Antibody replacements against a DUF3795 domain-containing protein

The target is a DUF3795 domain-containing protein from Paenibacillaceae.

Target sequence: MIYNGFYVDKNGRANKCPRCLNEQINGGEYCKISGVTIVNKCTRTDYNGYPECEEIAEGNACYCTKCGEKTTFFKEGLLLLGS

Starting antibody Fv, numbered sequentially along each chain: VH: QVQLVQSGAEVKKPGSSVKVSCKASGYSFTGKYYHWVRQAPGQGLEWIGYIDTYDGSTEYNQKFKDKATITADESTNTAYMELSSLRSEDTAVYYCARGPKFFPYWGQGTLVTVSS VL: DIQMTQSPSTLSASVGDRVTITCSASSSVGPVHWYQQKPGKAPKLLIYTTSKLASGVPARFSGSGSGTEFTLTISSLQPDDFATYYCHQSYKGLSTFGQGTKVEVK

The two are predicted to dock like this:
């Protein structure tokens, strides 16, 4: 099984929407068309729900390599785990 | 729950140094961001720097790069900030705070008074 | 470095007033965060990521903005809201606070 992934820059930011492929990304963290995140990063939160890691992830990363929590791309259903 | 408890107030002479501690409890110490923020009497908040306890990396406000040294001790769950070459304008309350991008958790503050 | 300038520096208001505090960045920043501070106390997080309420913060507080301009709004000022407010940005790991806005009794 080949993992699907997306190009991201050094800040984990895609150059086009991972869901709808819209290329007009205007500096925000979400696609204006599909509403999905365009930045892949750790989603680990503390017991109050505040972000506590936010490590930048590669475009094919389902899990944070620092703390093991799911990434934003994985939580949005943009990545497939191999079987 | 996360608690940040700082060391007590200090009175120091010009030219000396001080090391303020910030003990974390209630959650894991490692892999977290501990920041230091100062507030001179009657003044606003001024960010000094942070340490990431995952790998020990630090960042500093350029203004404090030669004044402050931020360290951490995982065995005691404590972050430290040392201020060197103290001057009277270093008199302030010094806070520790926790969070990667914004600070939901703050210590109670440590007053450092520098006077002859 | 990014400068954060709050306006106004001091604001006189009465209970029930709608209060708006602005924060201007010297260049485009990411999300902005807001803190409340009372004399002798540590700052308290109110709003994070521009518009999200921190735990336990009343719904009369709200935040908005993008680019270089951000606002904190108190829809109906209460006695507990007389305090100093600070905006905060942390783009690229380098934090800057605004100079503060004191909200005081008219």
């Amino acid at each position: 099984m080949i993992y699907n992934g997306f190009y991201v820059d050094k800040n984990g930011r895609a150059n086009k929407c991972p869901r709808c492929l819209n290329e007009q990304i205007n500096g925000g963290e979400y696609c204006k068309i599909s509403g999905v995140t365009i930045v892949n990063k750790c989603t680990r939160t503390d017991y109050n729900g505040y972000p506590e890691c936010e490590e930048i992830a590669e475009g094919n990363a389902c899990y944070c390599t620092k703390c093991g929590e799911k990434t934003t791309f994985f939580k949005e259903g943009l990545l497939l785990l191999g079987s | 729950q996360v608690q940040l408890v700082q060391s007590g107030a200090e009175v120091k002479k010009p030219g000396s140094s001080v090391k303020v501690s910030c003990k974390a409890s209630g959650y894991s110490f490692t892999g977290k961001y501990y920041h230091w923020v100062r507030q001179a009497p009657g003044q606003g908040l001024e960010w000094i720097g942070y340490i990431d306890t995952y790998d020990g990396s630090t960042e500093y406000n350029q203004k404090f790069k030669d004044k402050a040294t931020i360290t951490a001790d995982e065995s005691t769950n404590t972050a430290y900030m040392e201020l060197s070459s103290l001057r009277s304008e270093d008199t302030a309350v010094y806070y520790c705070a926790r969070g990667p991008k914004f600070f939901p958790y703050w210590g109670q503050g440590t007053l450092v008074t520098v006077s002859s | 470095d990014i400068q954060m300038t709050q306006s106004p520096s001091t604001l006189s208001a009465s209970v029930g007033d709608r209060v708006t505090i602005t924060c201007s960045a010297s260049s485009s920043v990411g999300p902005v965060h807001w803190y409340q501070q009372k004399p002798g106390k540590a700052p308290k997080l109110l709003i994070y990521t521009t518009s999200k309420l921190a735990s336990g913060v009343p719904a009369r507080f709200s935040g908005s903005g993008s680019g270089t301009e951000f606002t904190l709004t108190i829809s109906s000022l209460q006695p507990d809201d007389f305090a100093t407010y600070y905006c905060h940005q942390s783009y690229k790991g380098l934090s800057t606070f605004g100079q503060g806005t004191k909200v005081e009794v008219k």

All structures and binding effects here come from prediction rather than measurement.

Round 1. Does heavy-chain P104T + light-chain V29D + light-chain S55N affect binding? Prediction: It seems to; binding improves, making this the running best. In CDR-L2, N55 keeps serine's backbone hydrogen bond to target Y50, rests against that residue, and adds a hydrogen bond to the target N48 backbone, plausibly through its longer reach. T104 meets target Y50 as proline did, and D29 newly grazes target K10. Credit cannot yet be divided.

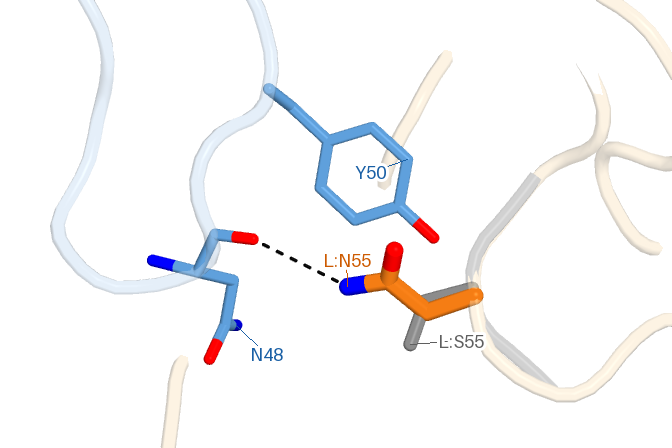
Light-chain S55N beside target N48 and Y50, with the old side chain gray, the new one orange and target residues blue. These views use one predicted model apiece and draw its polar contacts as dashes; the text follows the consensus of the predictions, so the two can differ.

Round 2. Which way does heavy-chain R98Y shift affinity? Prediction: Downward, so the running best stands. Both residues only skim target E52 from CDR-H3, but heavy-chain K32 no longer nestles against that glutamate. The bulky ring may disturb its surroundings, though the contacts explain little.

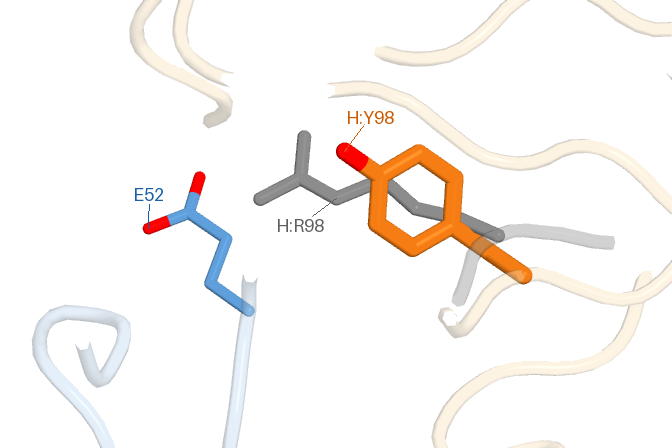
Heavy-chain R98Y near target E52.

Round 3. Weaker or stronger: the binder with light-chain N55S? Prediction: Weaker, and N55 stays. Serine keeps both interactions with target Y50 but loses the bond to the target N48 backbone. Elsewhere, light-chain S28 gains a bond to target K10 while heavy-chain Y54 leaves target K66. This lone reversal suggests that asparagine contributed to the first round's gain.

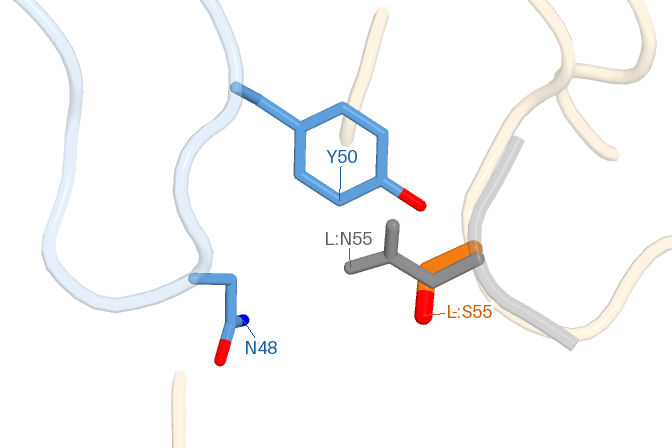
Light-chain N55S with target N48 and Y50.

Round 4. Does heavy-chain Y33H + heavy-chain D52N + light-chain Y48S make the binder stick better? Prediction: No, binding is much worse, and all three are dropped. The complex cannot be placed reliably. Previously, Y33 hydrogen-bonded to target K66, D52 formed a salt bridge with it, and framework Y48 lay against target Y50 and P51. Losing the negative charge or the Y48 ring could each be costly.

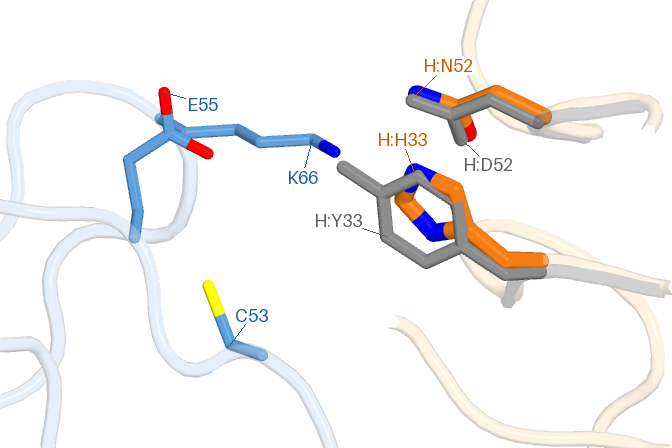
Heavy-chain Y33H + D52N overlaid on the earlier pose, with target C53, E55 and K66.

Round 5. Does the variant with heavy-chain Y27S + heavy-chain K32D + light-chain T49Y bind less or more avidly than the running best? Prediction: Far less avidly, with no dependable structure; it is discarded. Y27 contacted target D46, Y47 and E52, K32 adjoined target E52, and T49 met target E29. Aspartate may repel E52, serine offers less surface, and tyrosine may crowd E29, but these effects cannot be separated.

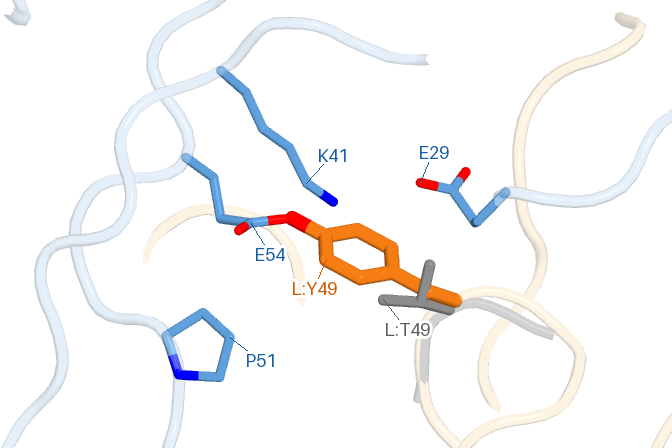
Light-chain T49Y overlaid on the earlier pose, with target E29, K41, P51 and E54.

Round 6. In what direction, if any, would heavy-chain P100R + light-chain P31I + light-chain N55D move binding? Prediction: Sharply downward, so none is kept. No convincing binding mode emerges. P100 in CDR-H3 sat against target E52, C53 and E54, while P31 brushed target E29. Removing prolines may loosen both loops, and aspartate's side chain cannot donate the hydrogen bond that N55 probably gives the target N48 backbone.

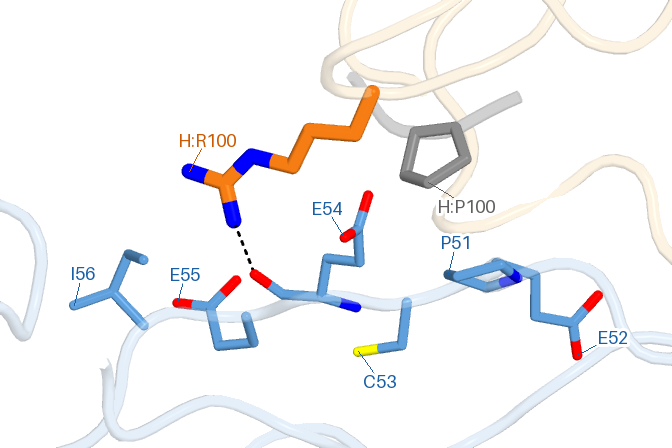
Heavy-chain P100R beside target P51 through I56.

Round 7. Is binding affected by heavy-chain Y33L + heavy-chain Y105K + light-chain N55H? Prediction: It seems so; binding weakens greatly, and the running best stands. Y33 hydrogen-bonded to target K66, Y105 to target D46 and N48, and N55 to target N48 and Y50. The new geometry is too uncertain to read, but disturbing both partners of N48 may be especially damaging.

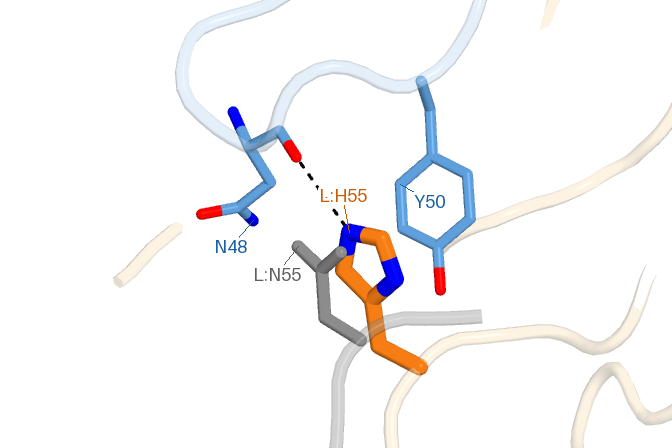
Light-chain N55H with target N48 and Y50.

Round 8. Which way does affinity go with heavy-chain Y54Q + light-chain Y48M + light-chain Y91T? Prediction: Steeply down, with no trustworthy arrangement; all three tyrosines stay. Y54 leaned on target K66, Y48 covered target Y50 and P51, and Y91 only approached target K10 and N11. Flexible methionine may be a poor substitute for a flat ring against tyrosine and proline, though it is not tested alone.

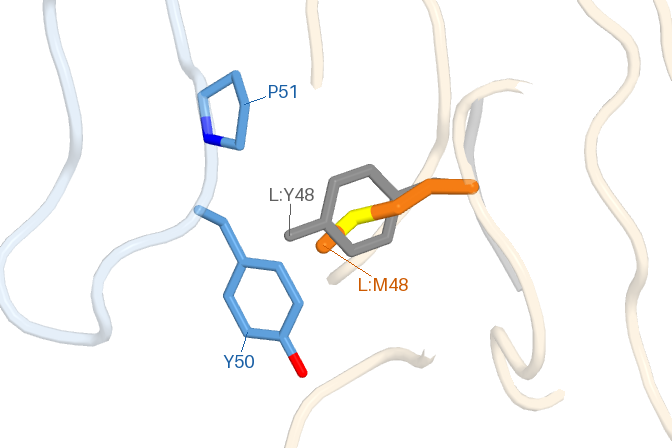
Light-chain Y48M overlaid on the earlier pose, with target Y50 and P51.

Round 9. Weaker or stronger with heavy-chain F102M? Prediction: Stronger, giving a new running best. Phenylalanine in CDR-H3 touched target P51; methionine touches both P51 and target E54. Its flexible, nonpolar side chain probably fits this surface better than a rigid ring. Light-chain G67 also gains a backbone hydrogen bond with target N26, and light-chain K92 meets target K10, while light-chain S66 leaves target G27.

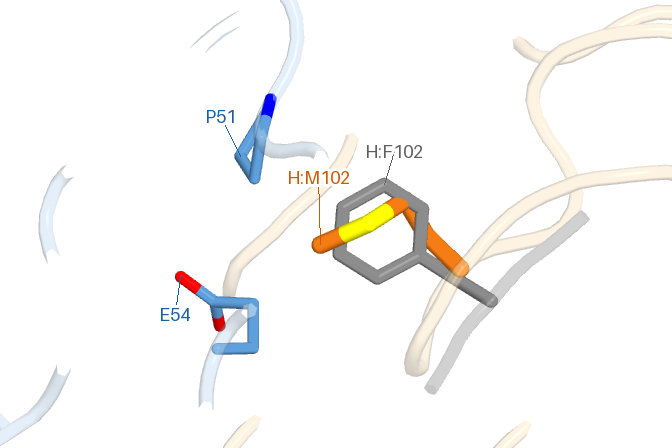
Heavy-chain F102M with target P51 and E54.

Round 10. Does heavy-chain K101Q + heavy-chain T104I + light-chain Y48S help the binder hold on? Prediction: No, binding is much worse, and the set is rejected. K101 lay along target E54, while T104 and Y48 both contacted target Y50. No credible complex remains. Neutralizing a lysine beside glutamate may hurt, and once again a large decline accompanies loss of the Y48 ring.

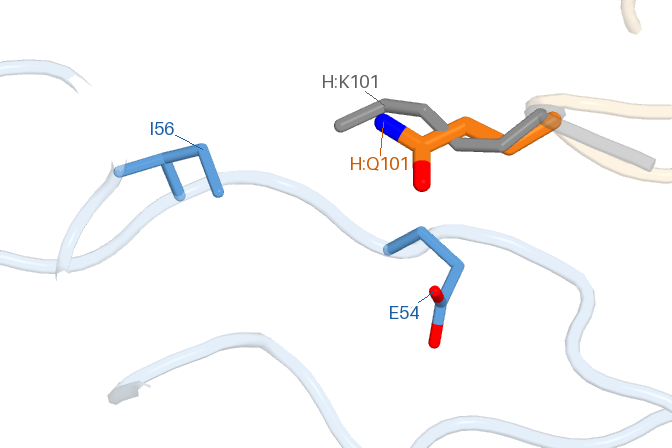
Heavy-chain K101Q overlaid on the earlier pose, with target E54 and I56.

Round 11. Less or more avid: heavy-chain Y33K + heavy-chain R98Q + light-chain K92S? Prediction: More avid, and this becomes the running best. K92 in CDR-L3 put a positive charge against target K10; serine only skims target K10 and N11, plausibly relieving repulsion. Position 98 has no lasting contact before or after. K33 gives up tyrosine's bond to target K66, and heavy-chain Y27 loses contacts with target D46, Y47 and E52, so those appear dispensable here. No single replacement can claim the gain.

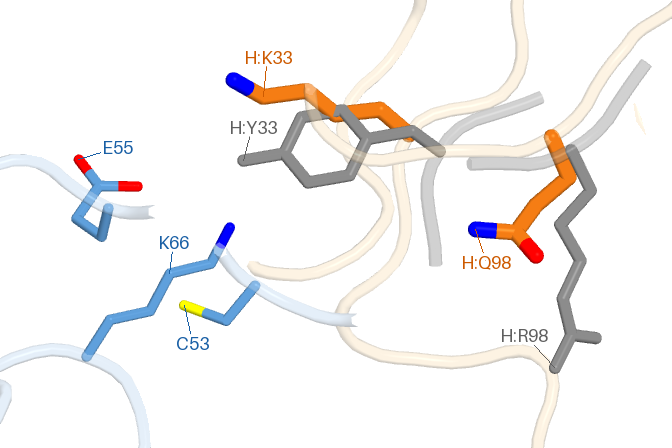
Heavy-chain Y33K + R98Q with target C53, E55 and K66.

Round 12. Where would heavy-chain P100I + heavy-chain Y105I + light-chain S28G move binding? Prediction: Far downward, so the running best stands. The model finds no reliable fit. P100 spanned target P51 through E54, Y105 hydrogen-bonded to target D46 and N48, and S28 grazed target G27. Isoleucine has neither proline's backbone constraint nor tyrosine's hydroxyl, making the heavy-chain changes the likelier causes.

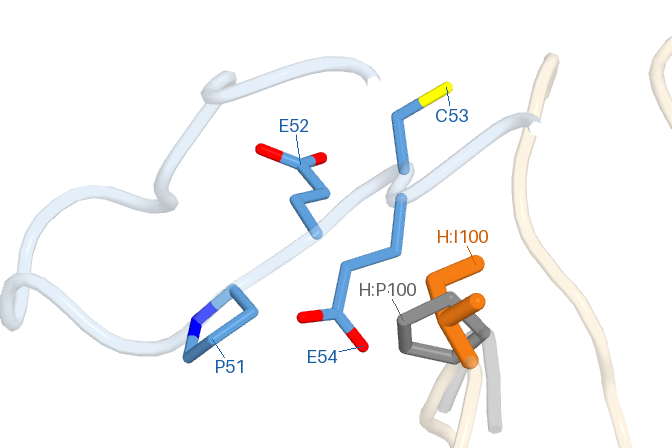
Heavy-chain P100I beside target P51 through E54.

Round 13. Does heavy-chain K33Y + heavy-chain M102L + light-chain N55S affect binding? Prediction: It seems to; binding weakens, and none is retained. Y33 restores the bond to target K66, and leucine meets target P51 as methionine did. S55, however, keeps only its backbone bond to target Y50, and heavy-chain V2 leaves target Y47. Losing the N48 bond again could explain the decline, as in round 3.

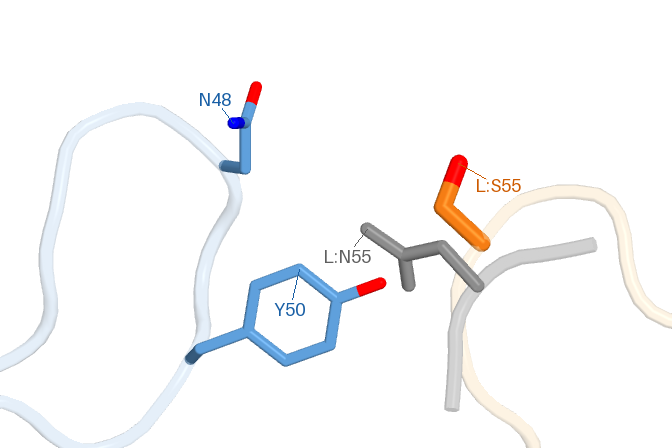
Light-chain N55S with target N48 and Y50.

Round 14. Which way does heavy-chain Y105L shift affinity? Prediction: Downward, and Y105 stays. Leucine cannot reproduce tyrosine's hydrogen bonds to target D46 and N48 and makes no persistent contact. Light-chain L45 also loses touch with target Y50. This position seems to need tyrosine's reach and polar tip, consistent with the declines in rounds 7 and 12.

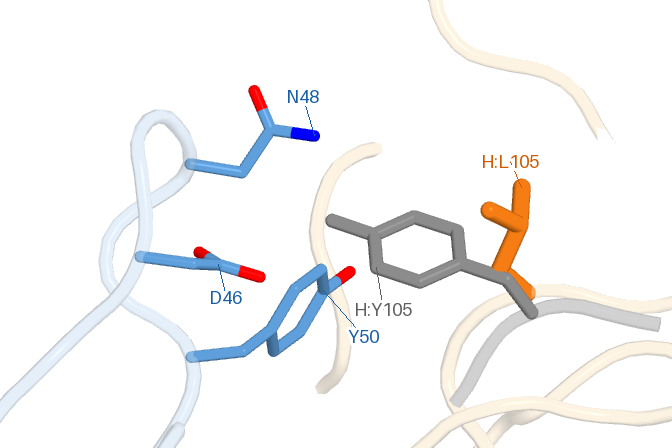
Heavy-chain Y105L with target D46, N48 and Y50.

Round 15. Weaker or stronger with light-chain Y91V? Prediction: Neither, so the running best keeps Y91. Valine forfeits a hydrogen bond to target K10 and contact with target N11. Meanwhile, light-chain D29 forms a salt bridge with K10, and light-chain S66 and G67 bond to the backbone of target N26 and G27, respectively. These gains may offset the loss.

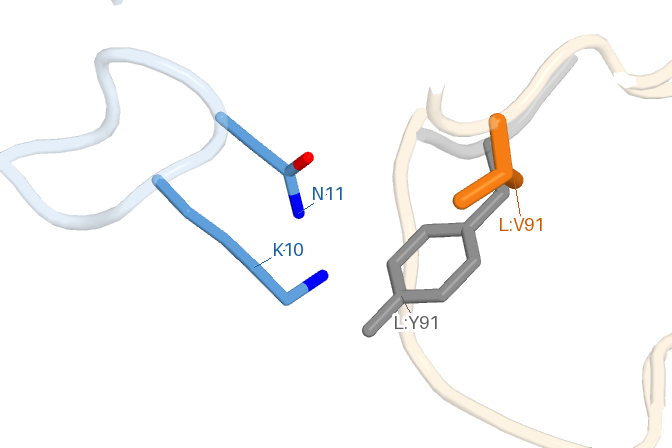
Light-chain Y91V with target K10 and N11.

Round 16. Does light-chain P31T + T49A + A54V make the binder stick better? Prediction: No, binding is worse, and all three are dropped. T31 still meets target E29, but A49 no longer does. V54 touches target Y50 as alanine did, yet light-chain L45 loses Y50 and light-chain N55 loses its bond to target N48. Valine's extra bulk may displace these neighbors, although its effect is not isolated.

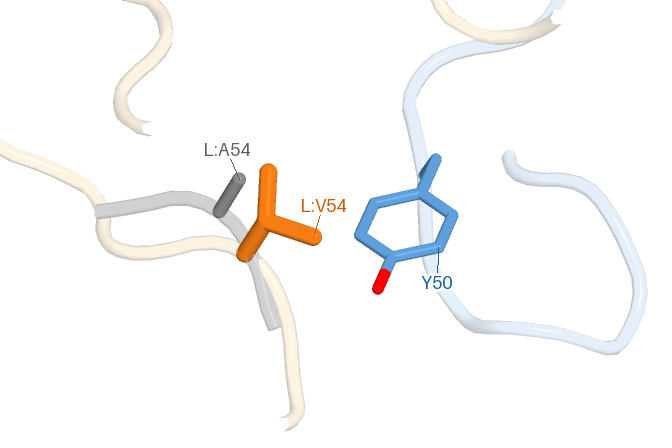
Light-chain A54V beside target Y50.

Round 17. Does heavy-chain G26R + heavy-chain P100T + light-chain S92F bind less or more avidly? Prediction: Far less avidly; the running best stands. T100 keeps target E52 and C53 and hydrogen-bonds to target E54, but loses target P51. R26 drops glycine's faint contact with target Y47, which heavy-chain V2 also leaves, while F92 settles against target K10. The contacts hardly explain so large a decline; lost proline rigidity may contribute.

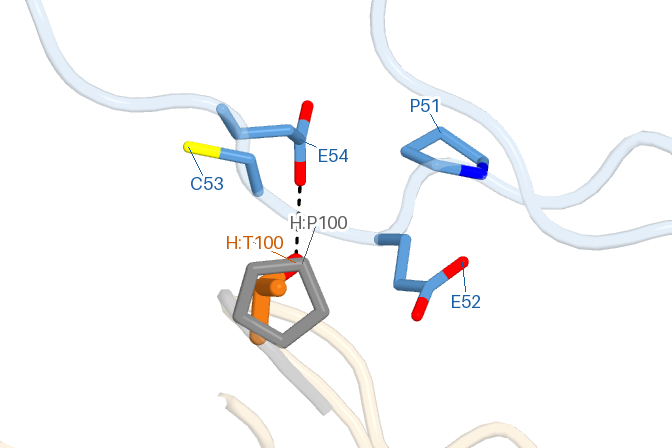
Heavy-chain P100T beside target P51 through E54.

Round 18. In what direction would heavy-chain K32Y + heavy-chain P100Y + light-chain G30S move binding? Prediction: Sharply downward, and the set is discarded. The partners have no dependable arrangement. K32 formed a salt bridge with target E52, P100 fitted against target P51 through E54, and G30 brushed target R13. The tyrosines remove a complementary charge and may overcrowd this stretch.

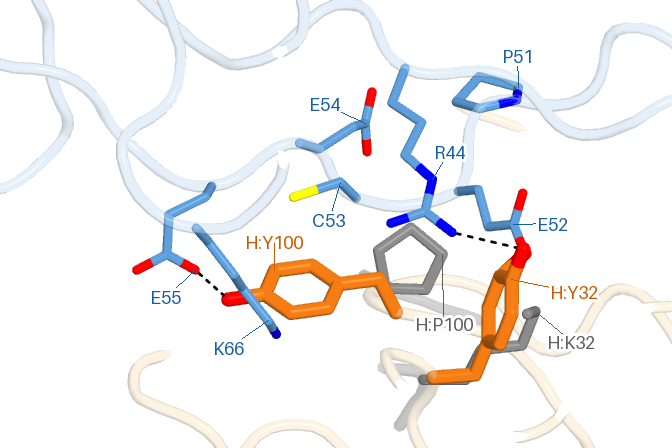
Heavy-chain P100Y + K32Y with target R44, P51 through E55, and K66.

The overall best comes from round 11 and carries heavy-chain Y33K + R98Q + F102M + P104T and light-chain V29D + S55N + K92S. It is predicted to bind far better than the start, with moderate confidence in the modelled interface.

Final sequence: VH: QVQLVQSGAEVKKPGSSVKVSCKASGYSFTGKKYHWVRQAPGQGLEWIGYIDTYDGSTEYNQKFKDKATITADESTNTAYMELSSLRSEDTAVYYCAQGPKMFTYWGQGTLVTVSS VL: DIQMTQSPSTLSASVGDRVTITCSASSSDGPVHWYQQKPGKAPKLLIYTTSKLANGVPARFSGSGSGTEFTLTISSLQPDDFATYYCHQSYSGLSTFGQGTKVEVK

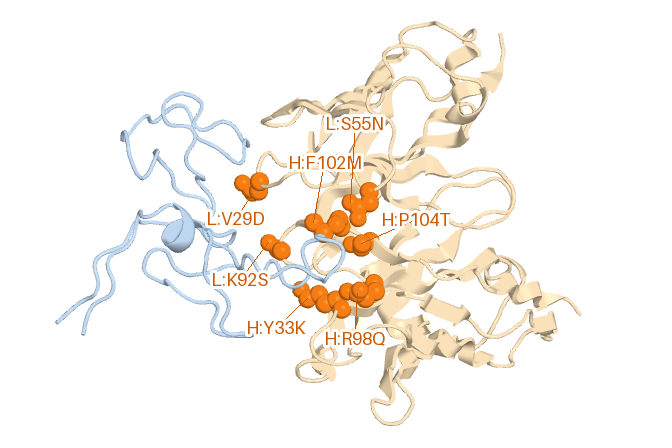
The whole final complex, with the target pale blue, the binder pale orange and side chains that differ from the start as orange spheres.

What does this target want? The predictions favor a close fit along its loop from D46 to E54. Single replacements give the clearest evidence: asparagine at light-chain 55 for the target N48 backbone, tyrosine at heavy-chain 105 for target D46 and N48, and flexible methionine at heavy-chain 102 against target P51.

Combined replacements suggest keeping compact heavy-chain P100 against target P51 through E54, and aromatic light-chain Y48 and small light-chain A54 against target Y50. They also favor complementary charges: heavy-chain K32 and K101 by target E52 and E54, and heavy-chain D52 by target K66. Light-chain 91 appears more tolerant.

The predictions argue against tyrosine at heavy-chain 98, against giving up the bonds to target N48 and, more tentatively, against positive charge at light-chain 92 beside target K10. Every variant lacking heavy-chain P100 or light-chain Y48 is predicted to bind far worse, though neither is ever replaced alone.